The target was a transcriptional regulator.

Target sequence: MNMEEQNKQLEPTKSELEILQVLWEKGPSTVRTVNDELLKQKDVNYTTTLKLMQIMADKNILKRDESQMKHIYSVVEEEQDTKAHLLNKFVDAMYKGSASKLVMQLLGNKKTSQQDLQDIKDLLNKLEE

Starting binder sequence: SKSESLSALLLLLSKYADILLDLDDDGDDSIDRALRRGESYYREFASGAPDYSPSIVEFARRVHKPFAENLRRRRQ

A model of the two together, with the target as the first chain:
């Protein structure tokens, strides 16, 4: 299995990223817990969340523990790795893969906090590993 | 929080990338729809801005401009 195919399969959709954000914050959780958190932000029913989390498990984006009636879902990929992939997608689309062009745009903005700039630099460095 | 600010920014950037990658022709209707999609995503991000890091908000604003200009140049 080559990296090109795996990278394309692991890229989350918008709805999948929203579920990932909940699981990154809450840790391993049931569908009910995830759906309750999503309802704070948008109108979504339980069945929709259940189907999507099942699809994400089938796609190996989530792991599902079926040992008891209450299924527990957890993330396969660490938060920072997923975030780095999203940033790289944008760098590819807007700057033709030149992370230095994005960084130079950030460095030209005197209002950017050093911590936020460092967080973005850390994500970019992870991509080069 | 800081984590929420960065995640919201990355989601916005991912949506911009989707718009650019999904554009299948340079017809005026296609570009206009892409511009409206991008503006809608940006406004959704901005609705959370009071709780976000100011530098992340400014980063998003500075990126939206060249994104929109990229689309407008394609209208030729």
């Amino acid at each position: 299995m080559n990296m090109e195919e795996q990278n394309k399969q692991l890229e989350p959709t918008k709805s999948e990223l929203e579920i990932l954000q909940v699981l990154w914050e809450k840790g391993p959780s049931t569908v009910r817990t995830v759906n309750d958190e999503l309802l704070k932000q948008k109108d979504v029913n339980y069945t929709t969340t259940l189907k999507l989390m099942q699809i994400m498990a089938d796609k190996n984006i989530l792991k599902r523990d079926e040992s008891q009636m209450k299924h527990i879902y957890s993330v396969v990929e660490e938060e920072q790795d997923t975030k780095a992939h999203l940033l790289n997608k944008f760098v590819d689309a807007m700057y033709k893969g030149s992370a230095s062009k994005l960084v130079m745009q950030l460095l030209g903005n005197k209002k950017t906090s050093q911590q936020d700039l460092q967080d973005i630099k850390d994500l970019l460095n992870k991509l080069e590993e | 929080s800081k984590s929420e600010s960065l995640s919201a920014l990355l989601l916005l950037l991912s949506k911009y990338a989707d718009i650019l990658l999904d554009l299948d022709d340079d017809g005026d209707d296609s570009i206009d729809r892409a511009l409206r999609r991008g503006e809608s995503y940006y406004r959704e991000f901005a609705s959370g801005a009071p709780d976000y890091s100011p530098s992340i908000v400014e980063f998003a604003r500075r990126v939206h401009k060249p994104f929109a200009e990229n689309l407008r140049r394609r209208r030729q």

Every structure and every effect on binding described here came from computer prediction, and none was measured.

## Candidate 1: position 20

With tyrosine in place of the binder's Leu20, the candidate was expected to be a much weaker binder than the starting design. Leu20, on the first helix, had rested against the target's Ala93 and Met94. The variant could not be placed reliably, perhaps because a long ring with a polar tip fitted that nonpolar patch poorly.

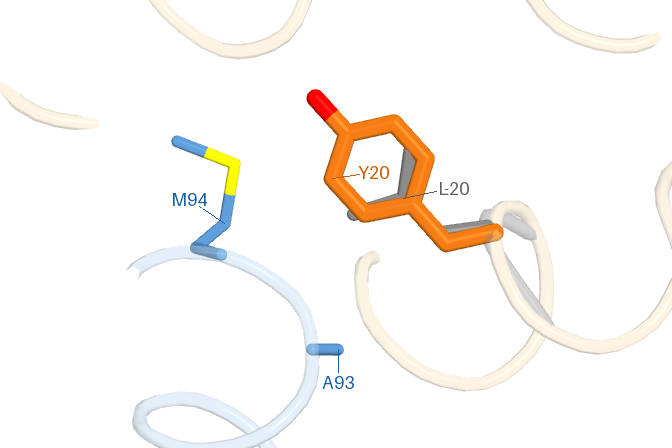
Tyrosine in place of Leu20, overlaid on the earlier pose near Ala93 and Met94, with the old side chain gray, the new one orange and target residues blue. Each close-up shows one of several predicted models, with close polar atoms joined by dashes; a bond that most other predictions lack is treated as absent in the text.

## Candidate 2: position 6

Histidine in place of Leu6 gave an expected weaker binder. This first-helix leucine had lain against the target's Leu123, and a polar ring may have been a poorer partner, although the variant's position was uncertain.

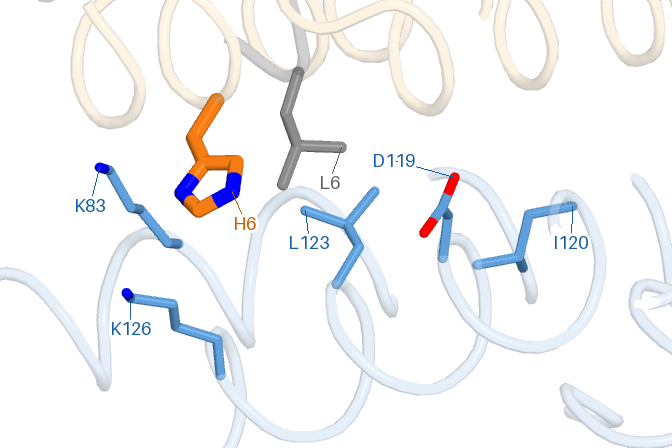
Histidine in place of Leu6, with the target's Lys83, Asp119, Ile120 and Leu123.

## Candidate 3: position 14

A much weaker binder was expected with arginine in place of Ser14. The serine, midway along the first helix, had only grazed the target's Leu86 and Lys89. No dependable complex emerged, and arginine may have been too large for the gap or repelled by that lysine.

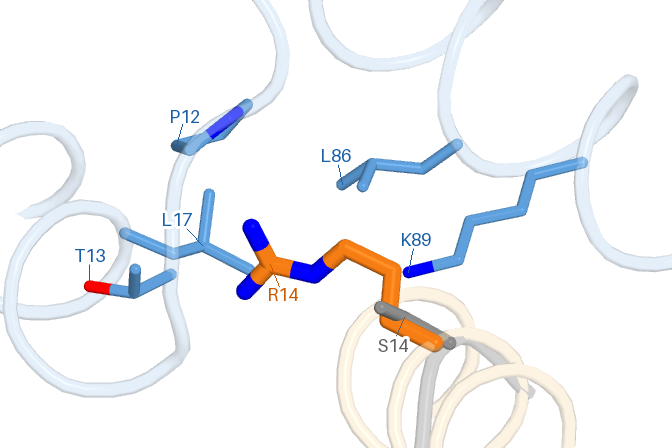
Arginine in place of Ser14, overlaid on the earlier pose near the target's Leu17, Leu86 and Lys89.

## Candidate 4: positions 6, 13 and 14

This candidate had valine in place of Leu6, phenylalanine in place of Leu13 and threonine in place of Ser14, and was expected to bind more weakly. The leucines had met the target's Leu123 and Phe90, respectively. Valine and threonine branch close to the backbone and suit helices less well than leucine, but with the binding mode unresolved, no single change could be blamed.

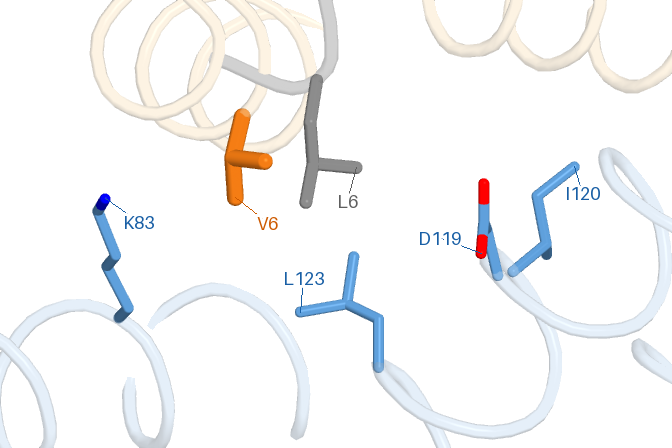
Valine in place of Leu6, with the target's Lys83, Asp119, Ile120 and Leu123.

## Candidate 5: position 11

Tyrosine in place of Leu11 produced an expected much stronger binder, which became the current lead. Like the leucine, Tyr11 lay on the first helix against the target's Lys14 and Leu17. Its broad ring may have covered the leucine and the lysine's hydrocarbon stem better.

The start of the helix also gained contacts. The binder's Lys2 now touched the target's Gln115, and its Ser3 hydrogen-bonded to the target's Gln21 and Glu79.

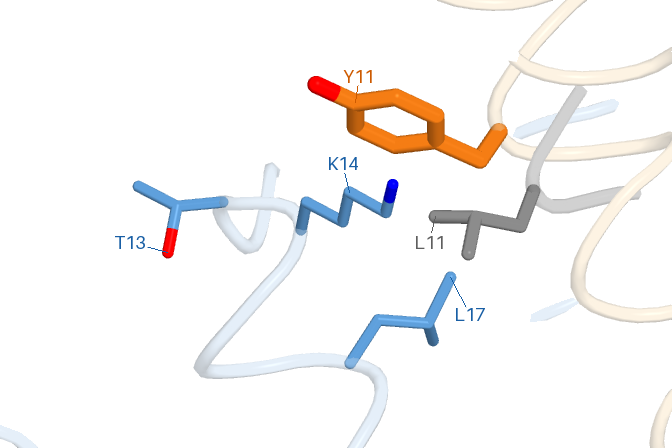
Tyrosine in place of Leu11, with the target's Thr13, Lys14 and Leu17.

## Candidate 6: position 10

Against the current lead, isoleucine in place of Leu10 was expected to make a much weaker binder. Leu10 had nestled among the target's Lys83, Leu86 and Leu87, and the variant had no convincing placement. Since the two side chains match in size and are both nonpolar, the result suggested that shape or helix preference mattered here.

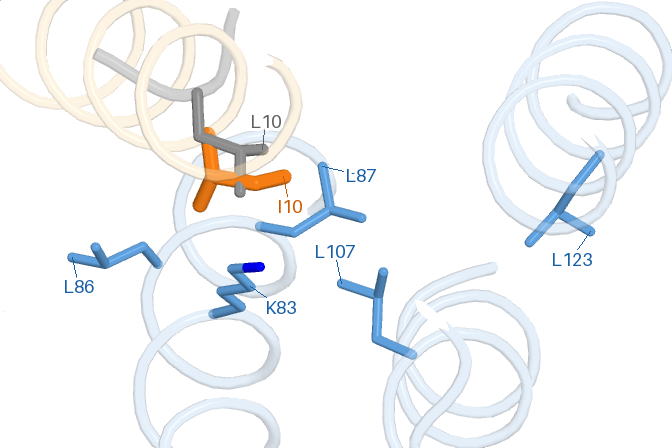
Isoleucine in place of Leu10, with the target's Lys83, Leu86, Leu87 and Leu123.

## Candidate 7: positions 11, 58 and 70

Glutamate in place of Tyr11, leucine in place of Glu58 and leucine in place of Asn70 together gave an expected much weaker binder, with no trustworthy complex. On the binder's third helix, Glu58 had lacked a consistent partner, while Asn70 had touched the target's Met94. Losing the ring over the target's Lys14 and Leu17 was a plausible cause, though it was not isolated.

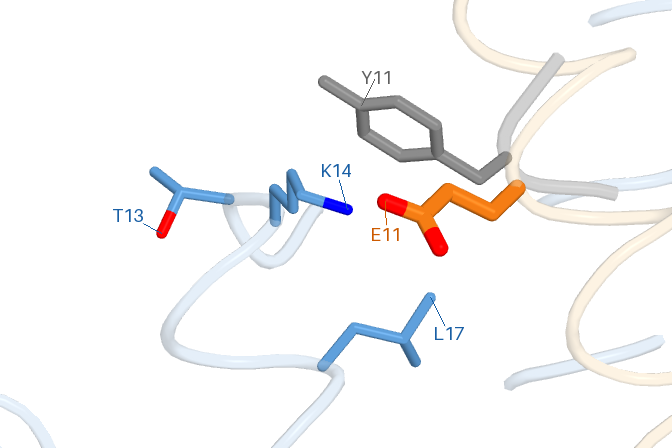
Glutamate in place of Tyr11, with the target's Thr13, Lys14 and Leu17.

## Candidate 8: positions 14, 17 and 20

The binder took lysine in place of Ser14, valine in place of Ala17 and valine in place of Leu20. It was expected to be much weaker, and its placement was unclear. Ala17 had sat against the target's Lys89, and Leu20 against Ala93 and Met94. The new lysine may have repeated arginine's difficulty at position 14, while the valines could have crowded one site and underfilled the other.

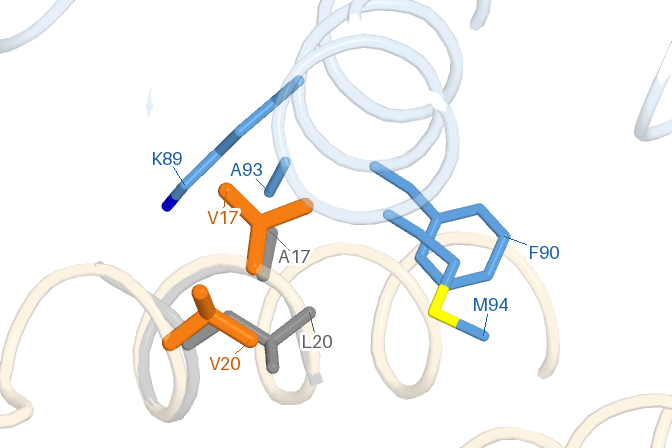
Valine in place of both Ala17 and Leu20, overlaid on the earlier pose near the target's Lys89, Phe90, Ala93 and Met94.

## Candidate 9: position 6

Serine in place of Leu6 left the candidate a much weaker binder by prediction. In the current lead, Leu6 had only brushed the target's Lys83, Asp119, Ile120 and Leu123. Serine formed a hydrogen bond to Lys83, but the binder's Lys2 lost its contact with Gln115, and its Ser3 and Glu4 lost hydrogen bonds to the target's Gln21 and Gln41. Leucine may therefore have helped seat this end of the helix despite its light contact.

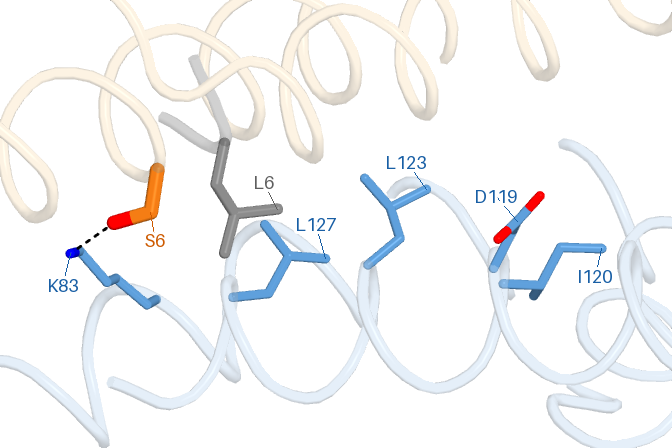
Serine in place of Leu6, with the target's Lys83, Asp119, Ile120 and Leu123.

## Candidate 10: positions 7, 30 and 59

With threonine in place of Ser7, alanine in place of Ser30 and leucine in place of Phe59, a much weaker binder was expected. Ser7 had hydrogen-bonded to the target's Gln21 and Lys83, and Phe59, on the third helix, had pressed against its Leu106 and Ile120. Ser30 lay in a loop without lasting target contact. An extra methyl at position 7 or the missing ring at 59 could have hurt, but the complex was too uncertain to tell.

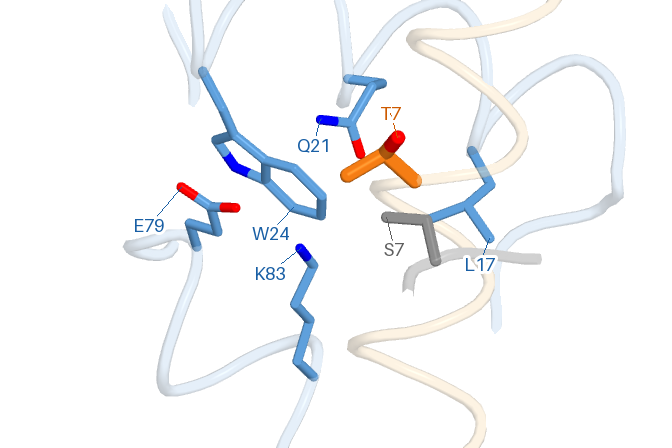
Threonine in place of Ser7, overlaid on the earlier pose near the target's Leu17, Gln21 and Lys83.

## Candidate 11: position 2

Arginine in place of Lys2 was expected to make a stronger binder, and this candidate took over as the current lead, retaining Tyr11. The lysine had touched the target's Gln115 and formed a salt bridge with Asp119. Arginine kept both and added a bridge to Asp116, probably because its broad charged tip could span the neighbouring acids.

Elsewhere, the binder's Ala17 gained contact with the target's Phe90, and its Phe59 with Thr112 and Asp116, while its Ser55 stopped resting against Asp116.

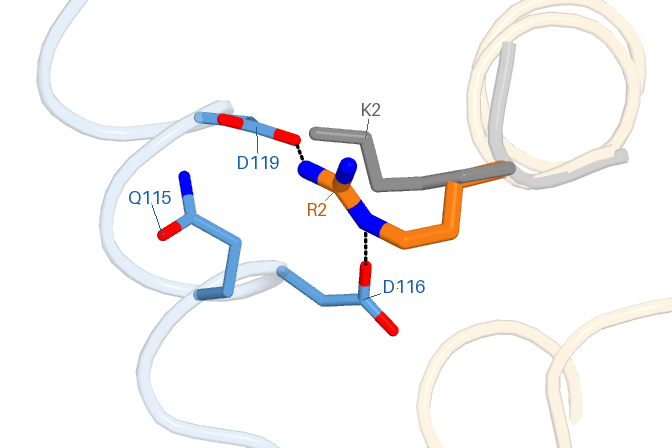
Arginine in place of Lys2, with the target's Gln115, Asp116 and Asp119.

## Candidate 12: position 17

The expectation for phenylalanine in place of Ala17 was a much weaker binder. Alanine's methyl group had already reached the target's Lys89 and Phe90, suggesting that the first helix ran too close to admit a ring. No reliable arrangement was found for the variant.

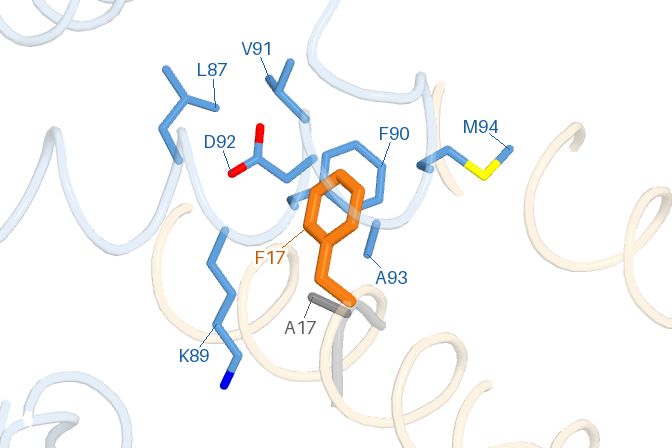
Phenylalanine in place of Ala17, overlaid on the earlier pose near the target's Lys89, Phe90 and Ala93.

## Candidate 13: positions 4 and 66

Proline in place of Glu4, combined with alanine in place of Pro66, yielded an expected weaker binder. Glu4 had touched the target's Gln21 and hydrogen-bonded to Gln41, whereas proline merely skimmed Gln41. On the third helix, Pro66 had leaned on the target's Gln105, while alanine made only faint contact with Met94, Tyr95 and Gln105.

The binder's Ser3 also lost hydrogen bonds to the target's Glu79 and Lys83, and its Ser7 lost the bond to Lys83. The new proline may have shifted the start of the helix, though neither change was tried alone.

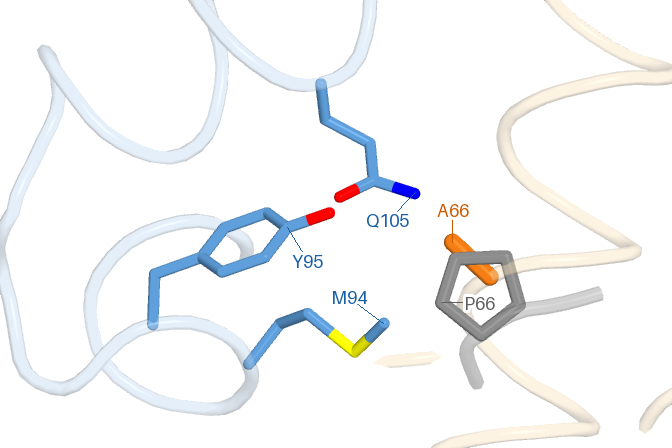
Alanine in place of Pro66, with the target's Met94, Tyr95 and Gln105.

## Candidate 14: positions 11, 18 and 63

This candidate carried glutamine in place of Tyr11, tryptophan in place of Asp18 and tryptophan in place of Val63. It was expected to be a much weaker binder and had no settled position on the target. The changes removed the Tyr11 ring and Asp18's salt bridge to the target's Lys89, and put a very large residue where Val63 had met the target's Phe90. Any of these could have outweighed relieving the like-charge pairing of Asp18 with the target's Glu11.

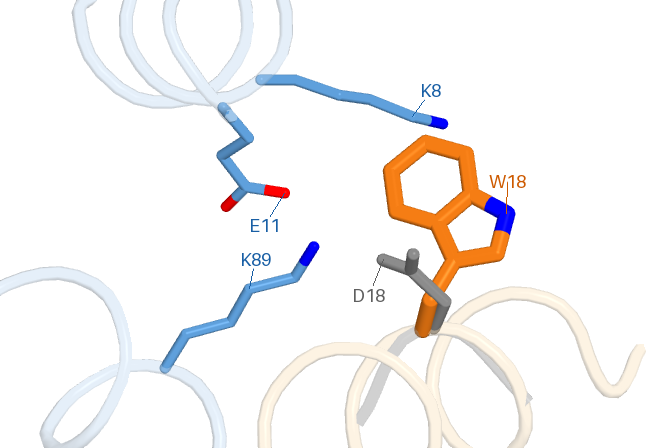
Tryptophan in place of Asp18, overlaid on the earlier pose near the target's Lys8, Glu11 and Lys89.

## Candidate 15: position 11

On its own, serine in place of Tyr11 gave an expected much weaker binder, for which no firm complex was predicted. Serine kept a hydroxyl but offered little surface to the target's Lys14 and Leu17. Together with the leucine, glutamate and glutamine variants, this pointed to the ring as the useful feature.

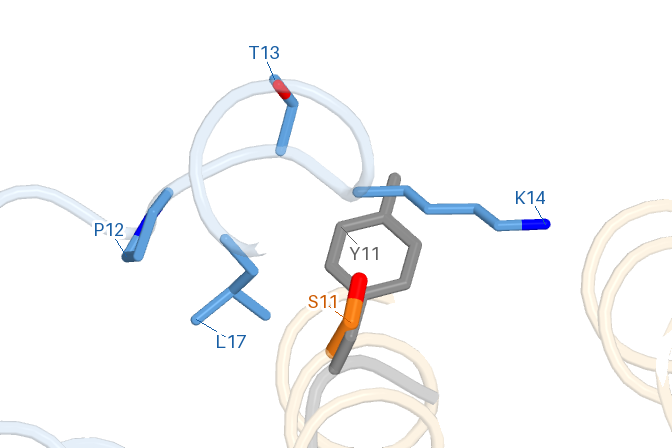
Serine in place of Tyr11, with the target's Thr13, Lys14 and Leu17.

## Candidate 16: positions 21 and 70

Aspartate in place of Leu21 and glutamate in place of Asn70 made an expected stronger binder, and both were carried into the current lead. Leu21, on the first helix, had rested on the target's Ala93, which aspartate scarcely reached. Glu70 touched the target's Met94 just as asparagine had. These contacts did not explain the gain, and neither change could be credited separately.

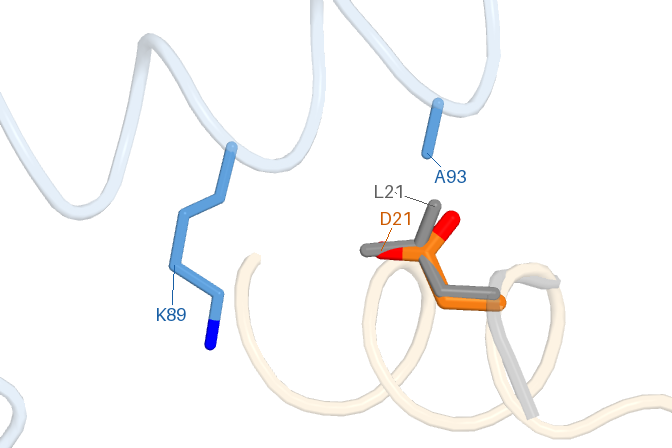
Aspartate in place of Leu21, with the target's Lys89 and Ala93.

## Candidate 17: positions 10 and 18

A candidate with tyrosine in place of Leu10 and proline in place of Asp18 was expected to be a much weaker binder. Leu10 had been surrounded by the target's Lys83, Leu86, Leu87 and Leu123, where tyrosine may not have fitted. Proline removed the salt bridge to the target's Lys89 and could have bent the first helix. Without a credible complex, both explanations remained open.

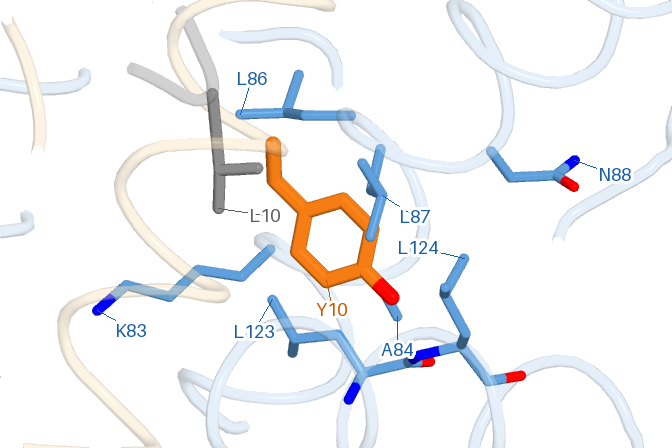
Tyrosine in place of Leu10, overlaid on the earlier pose near the target's Lys83, Leu86, Leu87 and Leu123.

## Candidate 18: positions 4, 16 and 63

With alanine in place of Glu4, phenylalanine in place of Tyr16 and leucine in place of Val63, the candidate was expected to be a stronger binder and became the current lead. Ala4 still touched the target's Gln21, giving up the hydrogen bond to Gln41 but also an unfavorable charge near Glu25. Phe16 met the target's Phe90 as tyrosine had. Leu63 kept valine's contact with Phe90 and extended to the target's Leu102, Gln105 and Leu106.

The binder's Ser55 traded its hydrogen bond to the target's Asp116 for one to the Ser113 backbone, and again rested against Asp116. Fuller packing and less repulsion were plausible reasons for the gain, but their shares were unknown.

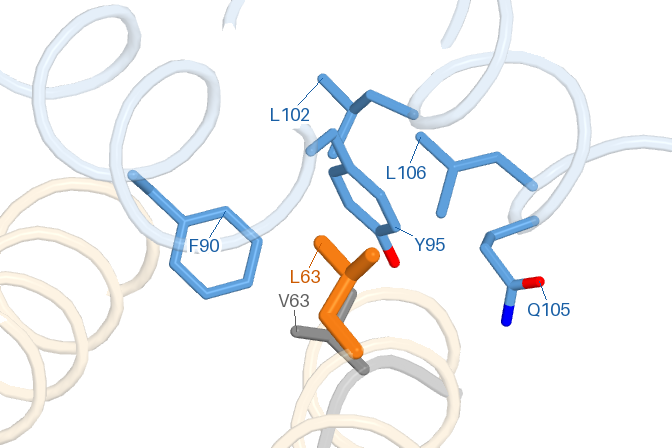
Leucine in place of Val63, with the target's Phe90, Leu102, Gln105 and Leu106.

## The final design

Candidate 18 was the best overall, with a confidently modelled interface, and was expected to be a much stronger binder than the starting design. It carried Arg2, Ala4, Tyr11, Phe16, Asp21, Leu63 and Glu70.

Final binder sequence: SRSASLSALLYLLSKFADILDDLDDDGDDSIDRALRRGESYYREFASGAPDYSPSIVEFARRLHKPFAEELRRRRQ

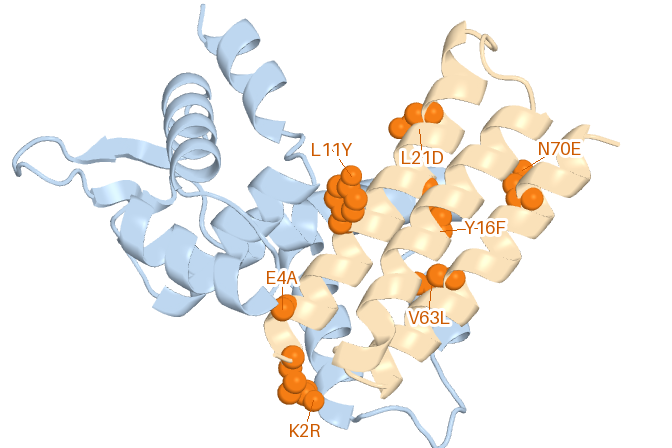
The whole final complex, with the target pale blue, the binder pale orange and side chains that differ from the start as orange spheres.

## What the predictions favored

The predictions favored a nonpolar face built from the binder's first and third helices. Its Leu13, Phe16, Ala17 and Leu63 gathered around the target's Phe90, and its Phe59 covered Leu106, Leu117 and Ile120. Leucine was preferred at binder position 10, against the target's Leu86 and Leu87, at position 20, against Ala93 and Met94, and at position 6 despite its light contact. The largest single predicted gain came from tyrosine at 11, over the target's Lys14 and Leu17.

Around this core, the favored designs matched the target's polar groups. Arginine at binder position 2 faced the acidic patch at Asp116, while the binder's Asp18 and Glu44 paired with the target's Lys89 and Lys14. Serines at 3 and 7 hydrogen-bonded to the target's Gln21, and those at 53 and 55 bonded to Asp116 and the neighbouring loop. Support for Ala4, Phe16, Asp21, Leu63 and Glu70 came only from combined changes.

The predictions argued against bulky residues at binder positions 14 and 17, tyrosine at 20, polar replacements for Leu6, small polar ones for Tyr11, and even isoleucine at 10. They favored keeping side chains small where the first helix ran close to the target, and adding surface where there was room for it.